The target is a type II toxin-antitoxin system MqsR family toxin from Bacillales.

Target sequence: MNLHQNKDVVLWKIILSVILQGRDQVRNASKDEINHFLKRFRKYMHKPHNFRFVRREFDFTMLGLTLVQAKSIVSTLKYTDYYKGPSPDHNGDGTDIWVFGKLIDGEMAYIKLKISNDGLCKCLSFKPAEKPMLLPYKK

Starting minibinder sequence: SDLYEKYGGTQEGFYIAAYKEAKKEIQKAKSPKEIESIIKRLEKLIKQNKDKPFYVRQFLEQLLKEAKKLQ

Predicted complex (target, then binder):
């Protein structure tokens, strides 16, 4: 083929750059901090009426999940699923937001969690990720 | 300057920008044959890079998913 490689140069150069540019971008919560949050979240989410999906328009159903299945996945999150946080919820009560990424049948799920001031466990988002998620502790 | 500097000063910024640009390039495909060629190359790259960090593997898998939507 003696065509110009403009299309090949652009697309595949981008892809090659991603493959070659792996470095750790660390200023994340520590493993201990993540595990403490997850342990606390699991403890409180299993209390009666103490866990809810907030203003969900069935985002997890786009992943083929029932409510029971989505809650179960939240309860099994590990520090290797950590994506970002803690981040203060400036649009809410100021308590910390934690974000996780979980691969479910080949689909990356974006999962956003908090424990509100009143101790209620909230899942603020549970939806297909719209972009790749860098999971700092995933090998 | 290299592509890392061009797309951002952070690794996460670089990967997000790279994904958006690669998705745009895939969406420019004009024929089923061109789409099929992209899919074959992506499948080959996924096999060849099983030893790469998770985010690299996931980047390739997400692009493959986008290319398959165009079939």
């Amino acid at each position: 083929m003696n065509l110009h490689q403009n299309k090949d140069v652009v697309l595949w150069k981008i892809i090659l750059s991603v493959i070659l540019q792996g470095r750790d971008q660390v200023r994340n919560a520590s493993k201990d901090e993540i595990n403490h949050f997850l342990k606390r979240f699991r403890k409180y989410m299993h209390k009666p009426h103490n866990f809810r999906f907030v203003r969900r328009e069935f985002d997890f159903t786009m992943l083929g999940l029932t409510l029971v299945q989505a809650k179960s996945i939240v309860s099994t999150l590990k520090y290797t699923d950590y994506y970002k946080g803690p981040s203060p919820d400036h649009n809410g009560d100021g308590t910390d937001i934690w974000v996780f990424g979980k691969l479910i049948d080949g689909e990356m799920a974006y999962i956003k969690l908090k424990i509100s001031n009143d101790g209620l466990c909230k899942c603020l988002s549970f939806k297909p990720a719209e972009k790749p998620m860098l999971l700092p502790y995933k090998k | 300057s290299d592509l890392y500097e061009k797309y951002g000063g952070t690794q996460e910024g670089f990967y997000i920008a790279a994904y958006k640009e690669a998705k745009k390039e895939i969406q420019k495909a004009k024929s089923p044959k061109e789409i099929e060629s992209i899919i074959k190359r992506l499948e080959k790259l996924i096999k060849q890079n099983k030893d790469k960090p998770f985010y690299v593997r996931q980047f390739l898998e997400q692009l493959l998913k986008e290319a398959k939507k165009l079939q």

All structures and outcomes described here are computed predictions, not experimental measurements.

## Step 1: S1Q/Q11M

The S1Q/Q11M variant is compared with the starting design, and its predicted binding is judged about equivalent. The mutations lengthen a polar side chain at the binder's N-terminus and make a helix 2 position hydrophobic. Neither design is placed reliably on the target, so contacts offer no explanation. The starting design remains the incumbent, the best so far, on which each new step builds.

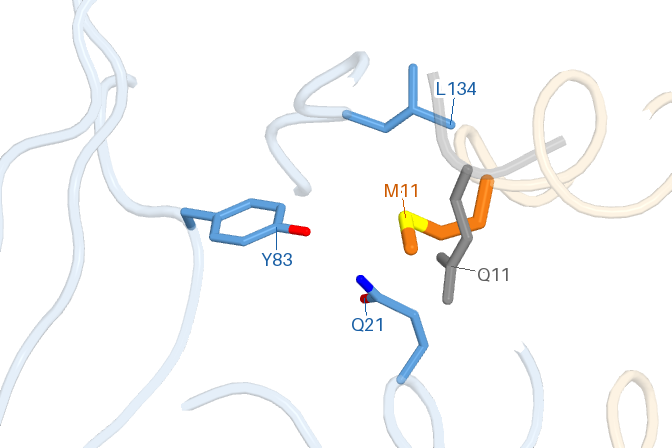
Q11M near target Q21, Y83 and L134, with the old binder laid onto the new pose, the old side chain in gray, the new one in orange and target residues in blue. Each close-up shows one of several predicted models, with close polar atoms joined by dashes; the text counts only contacts that most of the models share.

## Step 2: I16N

The predicted consequence of I16N is preserved binding. A branched hydrophobic residue in binder helix 2 becomes a small amide capable of hydrogen bonding, but the binding mode stays uncertain, and the mutation is set aside.

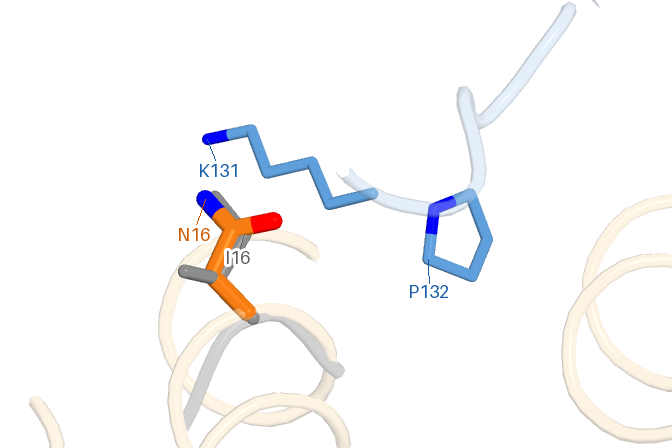
I16N beside target K131 and P132.

## Step 3: Q11D/Y19F/F54I

Q11D/Y19F/F54I is expected to leave the binder about as potent as the incumbent. Helix 2 gains a negative charge and loses a hydroxyl, while helix 4 loses an aromatic ring. No dependable interface emerges, and the incumbent stands.

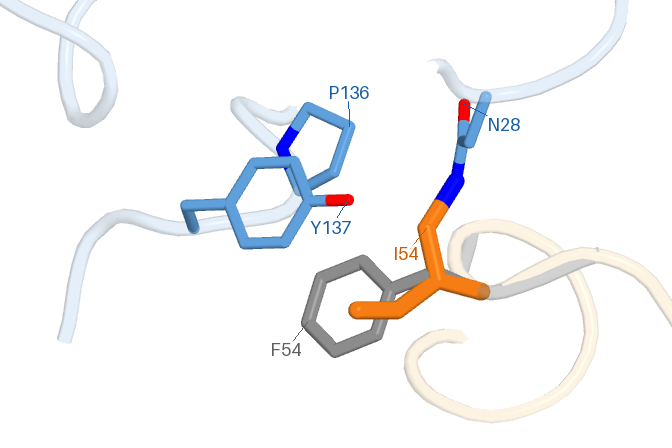
F54I near target N28, P136 and Y137, with the old binder superposed on the new pose.

## Step 4: K30T

Set against the incumbent, K30T is judged similar in predicted binding. It replaces a long, positively charged side chain in a binder loop with a short, neutral one. The binder's position on the target remains unresolved, and the change is not kept.

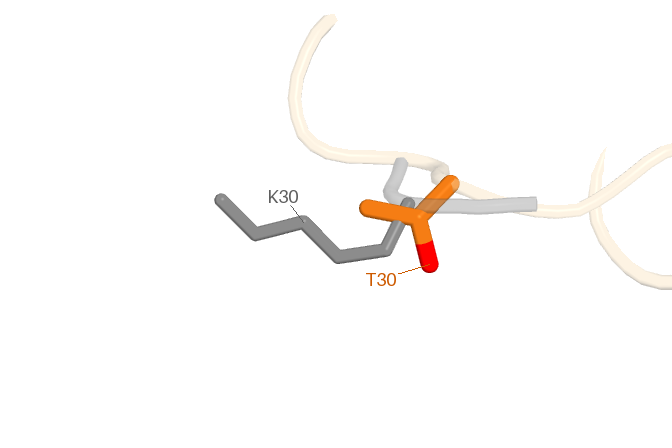
K30T, with no target residue near enough to be drawn.

## Step 5: Y4L/Q11E/F54D

The computed consequence of Y4L/Q11E/F54D is weakened binding. The binder gives up aromatic rings in helices 1 and 4 and acquires acidic groups in helices 2 and 4. Without a trustworthy model of either complex, the decline cannot be traced to a contact. The variant is discarded.

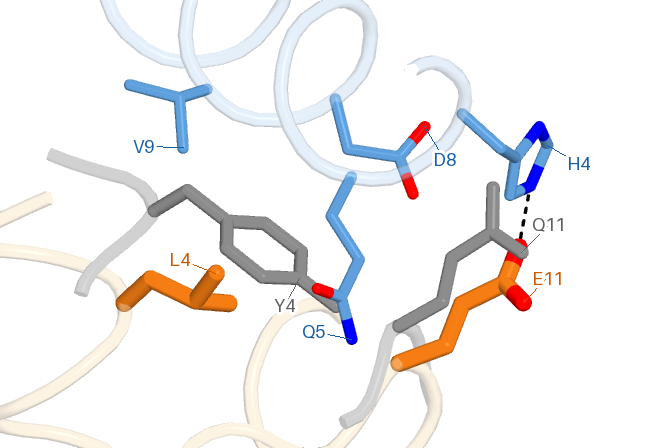
Q11E and Y4L near target H4, Q5, D8 and V9, with the old binder superposed on the new pose.

## Step 6: Y15R/I38V/F59Y

Y15R/I38V/F59Y is predicted to render the binder less potent than the incumbent. It puts a positive charge in place of a helix 2 ring, shortens a helix 3 side chain and adds a hydroxyl in helix 4. The docking is again too uncertain to show why, and the starting design is retained.

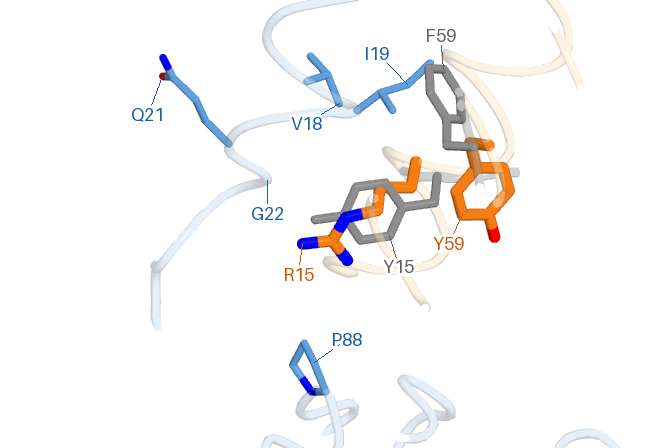
Y15R and F59Y near target V18, I19, Q21, G22 and P88, with the old binder superposed on the new pose.

## Step 7: F14Y/I16V

The F14Y/I16V variant is judged about level with the incumbent in predicted binding. Its contacts, however, can be read. In binder helix 2, Y14 hydrogen-bonds to target S17 and rests against V18 and Q21, while binder V16 finds no consistent partner. A better-defined arrangement evidently need not bring a predicted gain, and neither mutation is adopted.

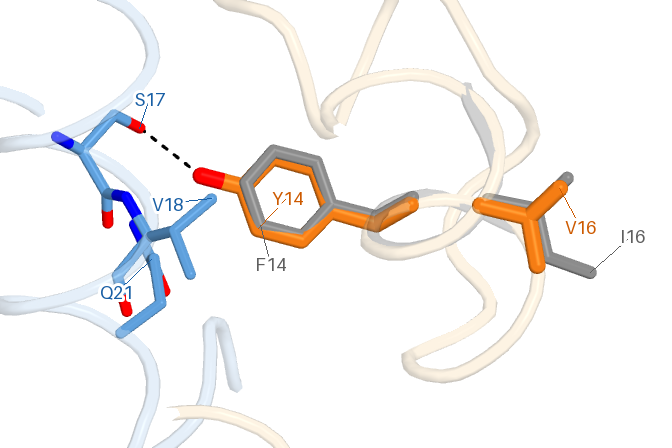
F14Y and I16V with target S17, V18 and Q21, the old binder superposed on the new pose.

## Step 8: I16N/Q62V

The predicted consequence of I16N/Q62V is strengthened binding, and the variant becomes the incumbent. Where the starting design has no settled placement, N16 in binder helix 2 now lies along target K131 and hydrogen-bonds to it, and V62 in binder helix 4 packs against target P132. An amide suits the lysine's polar tip, as valine suits the nonpolar proline ring. Since I16N alone makes little difference in step 2, the gain seems to require Q62V, either by itself or together with N16.

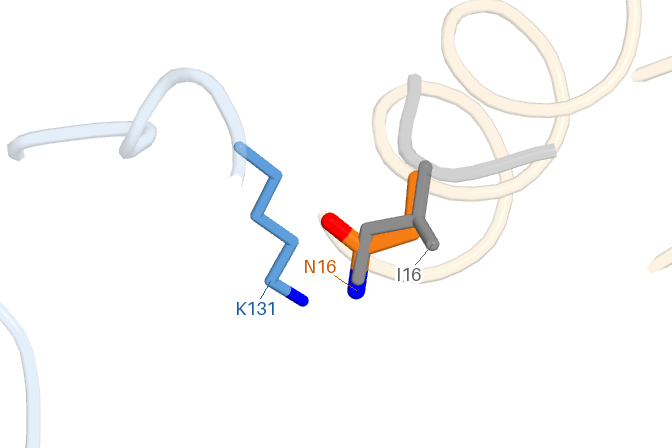
I16N beside target K131.

## Step 9: L42Q/R57H/K65M

L42Q/R57H/K65M is expected to render the binder far less potent, and is rejected. In the incumbent, L42 of helix 3 lies against target W12. From binder helix 4, R57 hydrogen-bonds to the backbone of target K139, while K65 bonds to the backbone of target G106 and forms a salt bridge with target E107. The variant can no longer be placed reliably. Glutamine is more polar than leucine, histidine lacks arginine's reach and methionine cannot pair with an acid, so any of the mutations could contribute.

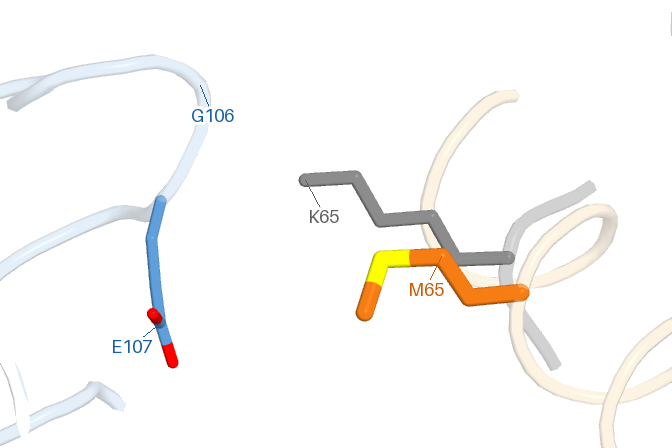
K65M beside target G106 and E107.

## Step 10: F59L/L63F

Compared with the incumbent, F59L/L63F is judged far worse in predicted binding. Both positions lie in binder helix 4, where F59 covers target I15 and V18, and L63 also meets target I15. The exchange keeps both hydrophobic, yet the defined binding mode disappears. This suggests that the patch is sensitive to side-chain shape, although the individual effects are not separated. The incumbent is unchanged.

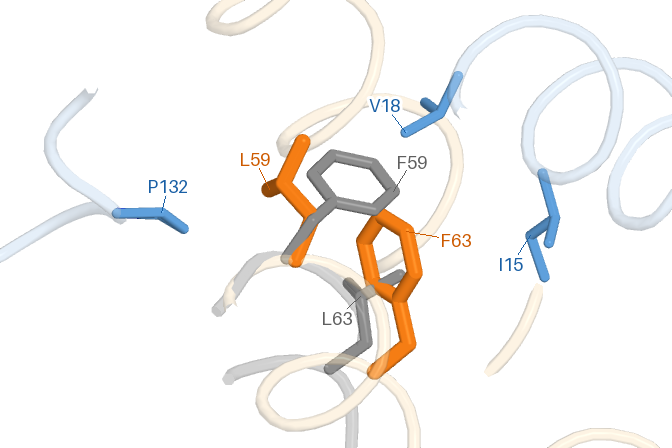
F59L and L63F near target I15, V18 and P132.

## Step 11: Y4F/K30T/I38V

The computed consequence of Y4F/K30T/I38V is stronger binding, and all three mutations are carried forward. In binder helix 1, Y4 only grazes target Q21, whereas F4 packs against target R23, whose long side chain can support an aromatic ring. The binder's loop residue 30, previously without a steady partner, now brushes target K7, and binder K28 gains packing on the same lysine. In binder helix 3, the smaller V38 touches target L11 and W12 more lightly than I38. K30T alone is neutral in step 4, but on a different background, so the credit here remains unassigned.

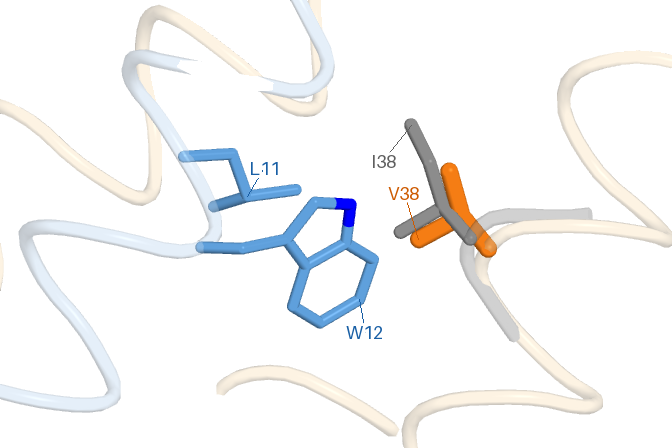
I38V beside target L11 and W12.

## Step 12: Y15I/L60V

Y15I/L60V is predicted to make the binder much less potent than the incumbent, and is dropped. Y15 in binder helix 2 rests on target P132 and L134, while L60 in binder helix 4 scarcely reaches target I15. The variant has no dependable placement. Loss of the broad tyrosine ring from a nonpolar stretch of target loop is a plausible cause, but shortening L60 might also disturb the binder's own packing.

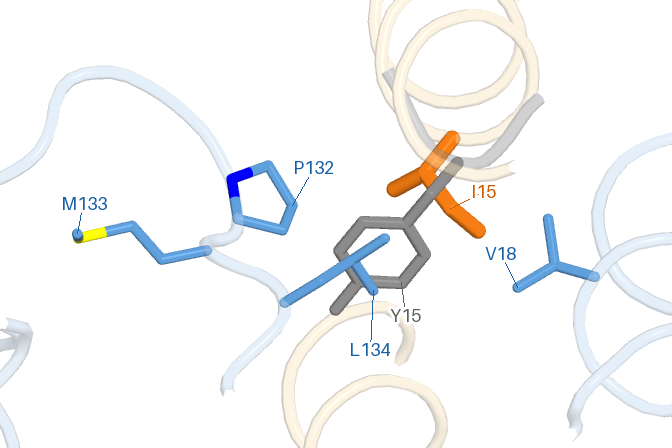
Y15I near target V18, P132, M133 and L134.

## Step 13: Y19D

The Y19D variant is weighed against the incumbent, and its predicted binding is judged far worse. Y19, a turn beyond Y15 in binder helix 2, lies across target K131 and P132. With aspartate there, the complex loses its defined arrangement. Although an acid might seem a natural partner for lysine, this site appears to favor a ring against the lysine's hydrocarbon stem and the adjoining proline. Tyrosine stays.

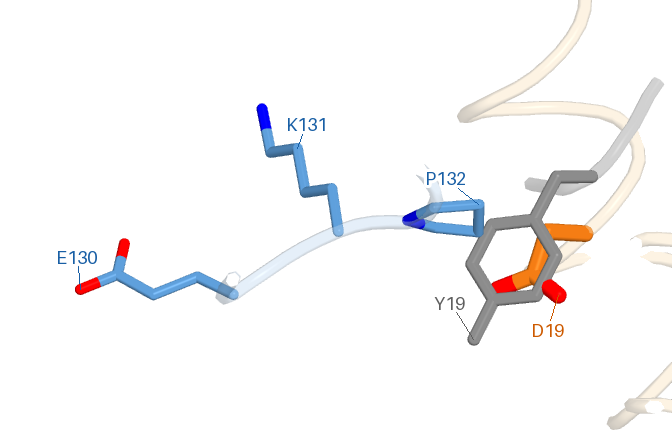
Y19D beside target E130, K131 and P132.

## Step 14: Q11N/Y15D

The modelled consequence of Q11N/Y15D is greatly weakened binding. In the incumbent's helix 2, Q11 hydrogen-bonds to the backbone of target Q25 and contacts target L134, while Y15 covers target P132 and L134. In the variant, the binder shifts. Its N11 hydrogen-bonds to target R23, N28 and the Y83 backbone, and its D15 forms a salt bridge with target R23 and hydrogen bonds to target Y83 and the L134 backbone.

Meanwhile, binder position 15 loses target P132, and binder F14 leaves target S17 and Q21 for G22 and V26. The new polar bonds apparently fail to repay the disrupted packing and the cost of removing polar groups from water. The incumbent stands.

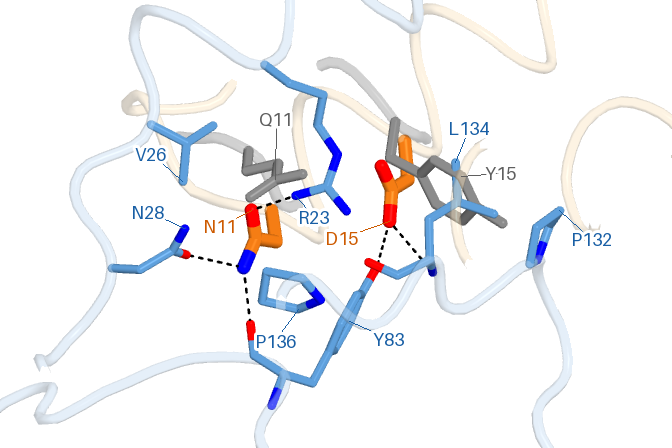
Q11N and Y15D among target R23, N28, Y83, P132 and L134, with the old binder superposed on the new pose.

## Step 15: F14N/R41L

F14N/R41L is expected to render the binder less potent, and is not retained. F14 in binder helix 2 spans target S17, V18 and Q21, whereas the smaller N14 makes no lasting contact. In binder helix 3, R41 lies against target W12, but L41 meets the acidic target D8 instead, an unpromising match for leucine. Elsewhere, binder Y55 gains target L134, but binder Q11 loses its backbone hydrogen bond and binder F59 loses target I15. Poorer coverage of the target helix may explain the decline, with either mutation contributing.

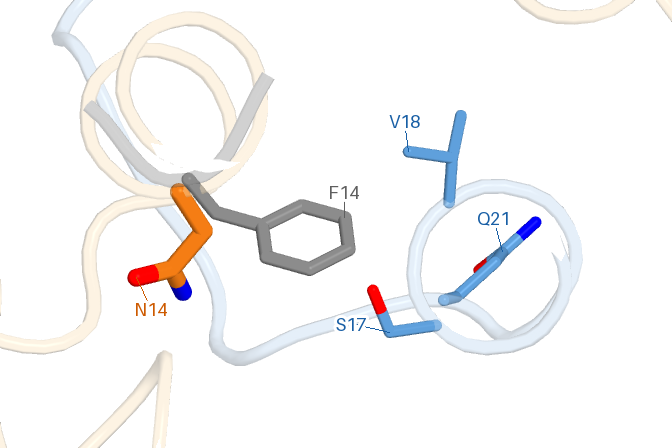
F14N beside target S17, V18 and Q21.

## Step 16: Q11M

Assessed against the incumbent, Q11M is judged far better in predicted binding and takes its place. This helix 2 position gives up its hydrogen bond to the target Q25 backbone, and methionine instead packs against target Q21 while keeping contact with L134. Binder F4 also gains target Q21, and binder Y55 gains target L134. A flexible, nonpolar side chain probably fits here better than an amide and lets its neighbors settle. The same mutation brings no gain alongside S1Q in step 1, so its benefit may depend on an interface already established.

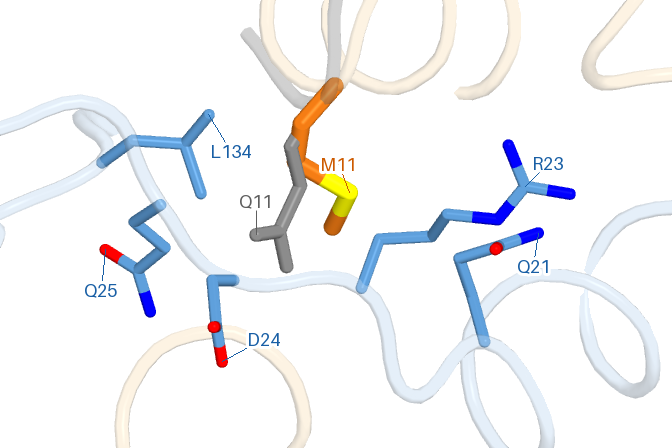
Q11M among target Q21, R23, D24, Q25 and L134.

## Step 17: R41Y

The predicted consequence of R41Y is much weaker binding, so arginine is kept. Tyrosine in binder helix 3 preserves the contact with target W12 and adds target M1, and binder L45 and L60 gain target I15. However, binder V38 and L42 both lose target W12, and binder N49 loses target I19. The rigid ring seems to upset the seating of helix 3, whereas flexible arginine can share the tryptophan with its neighbors.

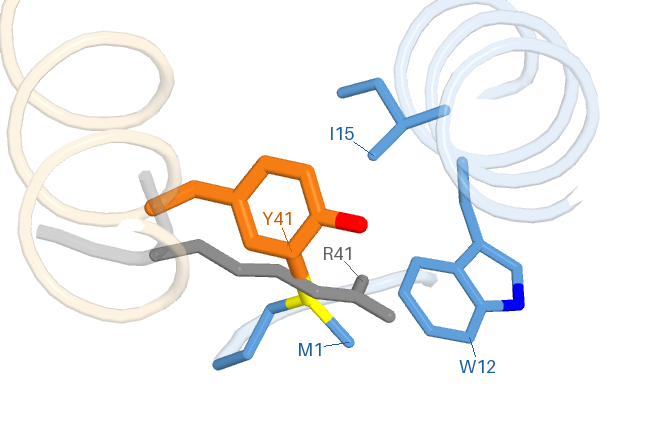
R41Y near target M1, W12 and I15.

## Step 18: A22I/K28E/F59L

A22I/K28E/F59L is predicted to leave the binder far less potent than the incumbent, and is discarded. In binder helix 2, A22 only skims target L11 and I14, and K28 just reaches target K7. The mutations add bulk at the first site and reverse the charge at the second, while removing the binder's F59 ring from target I15 and V18. No reliable binding mode remains. F59L also features in the large loss of step 10, which casts suspicion on it, but it is never tested alone.

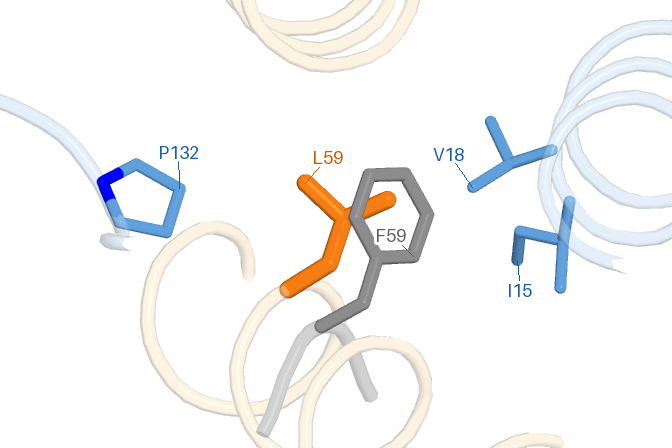
F59L near target I15, V18 and P132.

## Step 19: F4L/E21D/F54L

The F4L/E21D/F54L variant is judged far worse than the incumbent in predicted binding, and is not adopted. In binder helix 1, the packing of F4 against target Q21 and R23 dwindles to glancing contacts with Q21 and D24. Binder D21, like E21, hardly meets target I14. In binder helix 4, L54 retains target L103, M108 and K138, adds L135 and trades packing on K139 for a hydrogen bond between backbones.

Farther away, the binder gains packing on target D24, V26 and M108, but its E12 loses a salt bridge to target K84, its N16 a hydrogen bond to target K131, and its V38 contact with target W12. The rings may help hold the wider interface in register, though no single mutation can be blamed.

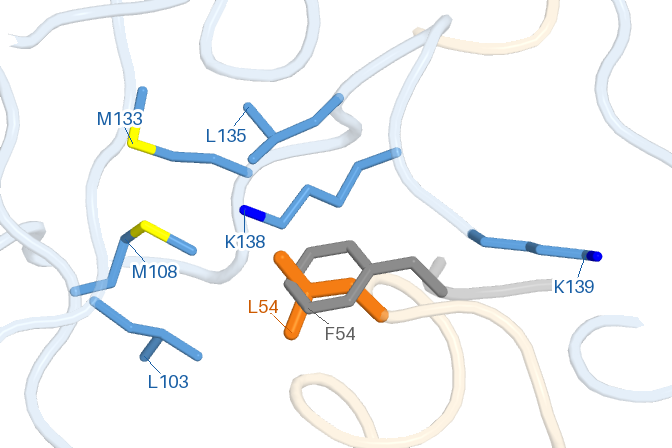
F54L among target L103, M108, M133, L135, K138 and K139.

## What the target favors

The best design overall is the incumbent from step 16, which carries Y4F/Q11M/I16N/K30T/I38V/Q62V. It has a confidently modelled interface and is predicted to bind far better than the starting design.

Final sequence: SDLFEKYGGTMEGFYNAAYKEAKKEIQKATSPKEIESVIKRLEKLIKQNKDKPFYVRQFLEVLLKEAKKLQ

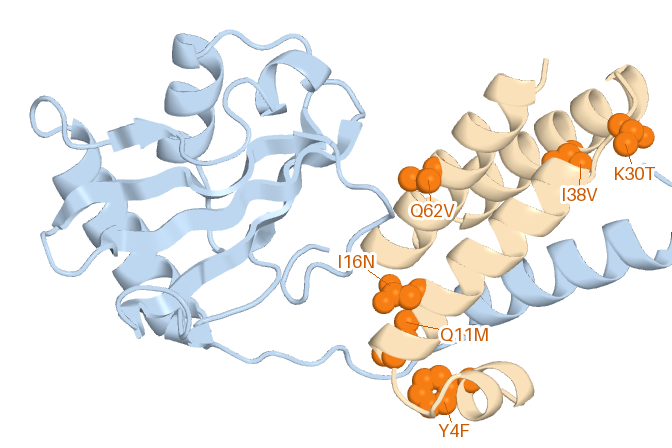
The whole final complex, with the target in pale blue, the binder in pale orange and side chains that differ from the start as orange spheres.

The predictions favor a binder that covers two largely nonpolar surfaces. On the target helix running from K7 to I19, binder V38, L42, L45 and the flexible R41 gather around target W12, while binder F14, V56, F59 and L63 cover target I15, V18 and I19. On the target loop from K131 to L134, the preferred binder residues are aromatic at 15 and 19, with valine at 62 and a hydrogen-bonding asparagine at 16. Binder methionine at 11 links target L134 to Q21, supported by binder F4 and Y55, while binder F54 rests against target L103 and M108.

Around this packing, the favored design pairs complementary charges: binder E12 with target K84, binder E34 with target K7 and binder K65 with target E107. Binder R57 reaches the backbone of target K139.

The predictions argue most directly against aspartate at binder position 19 and tyrosine at 41. Combined mutations also caution against replacing the rings at 4, 14, 15, 54 and 59 with smaller side chains, and against trading well-fitted nonpolar packing for additional polar bonds.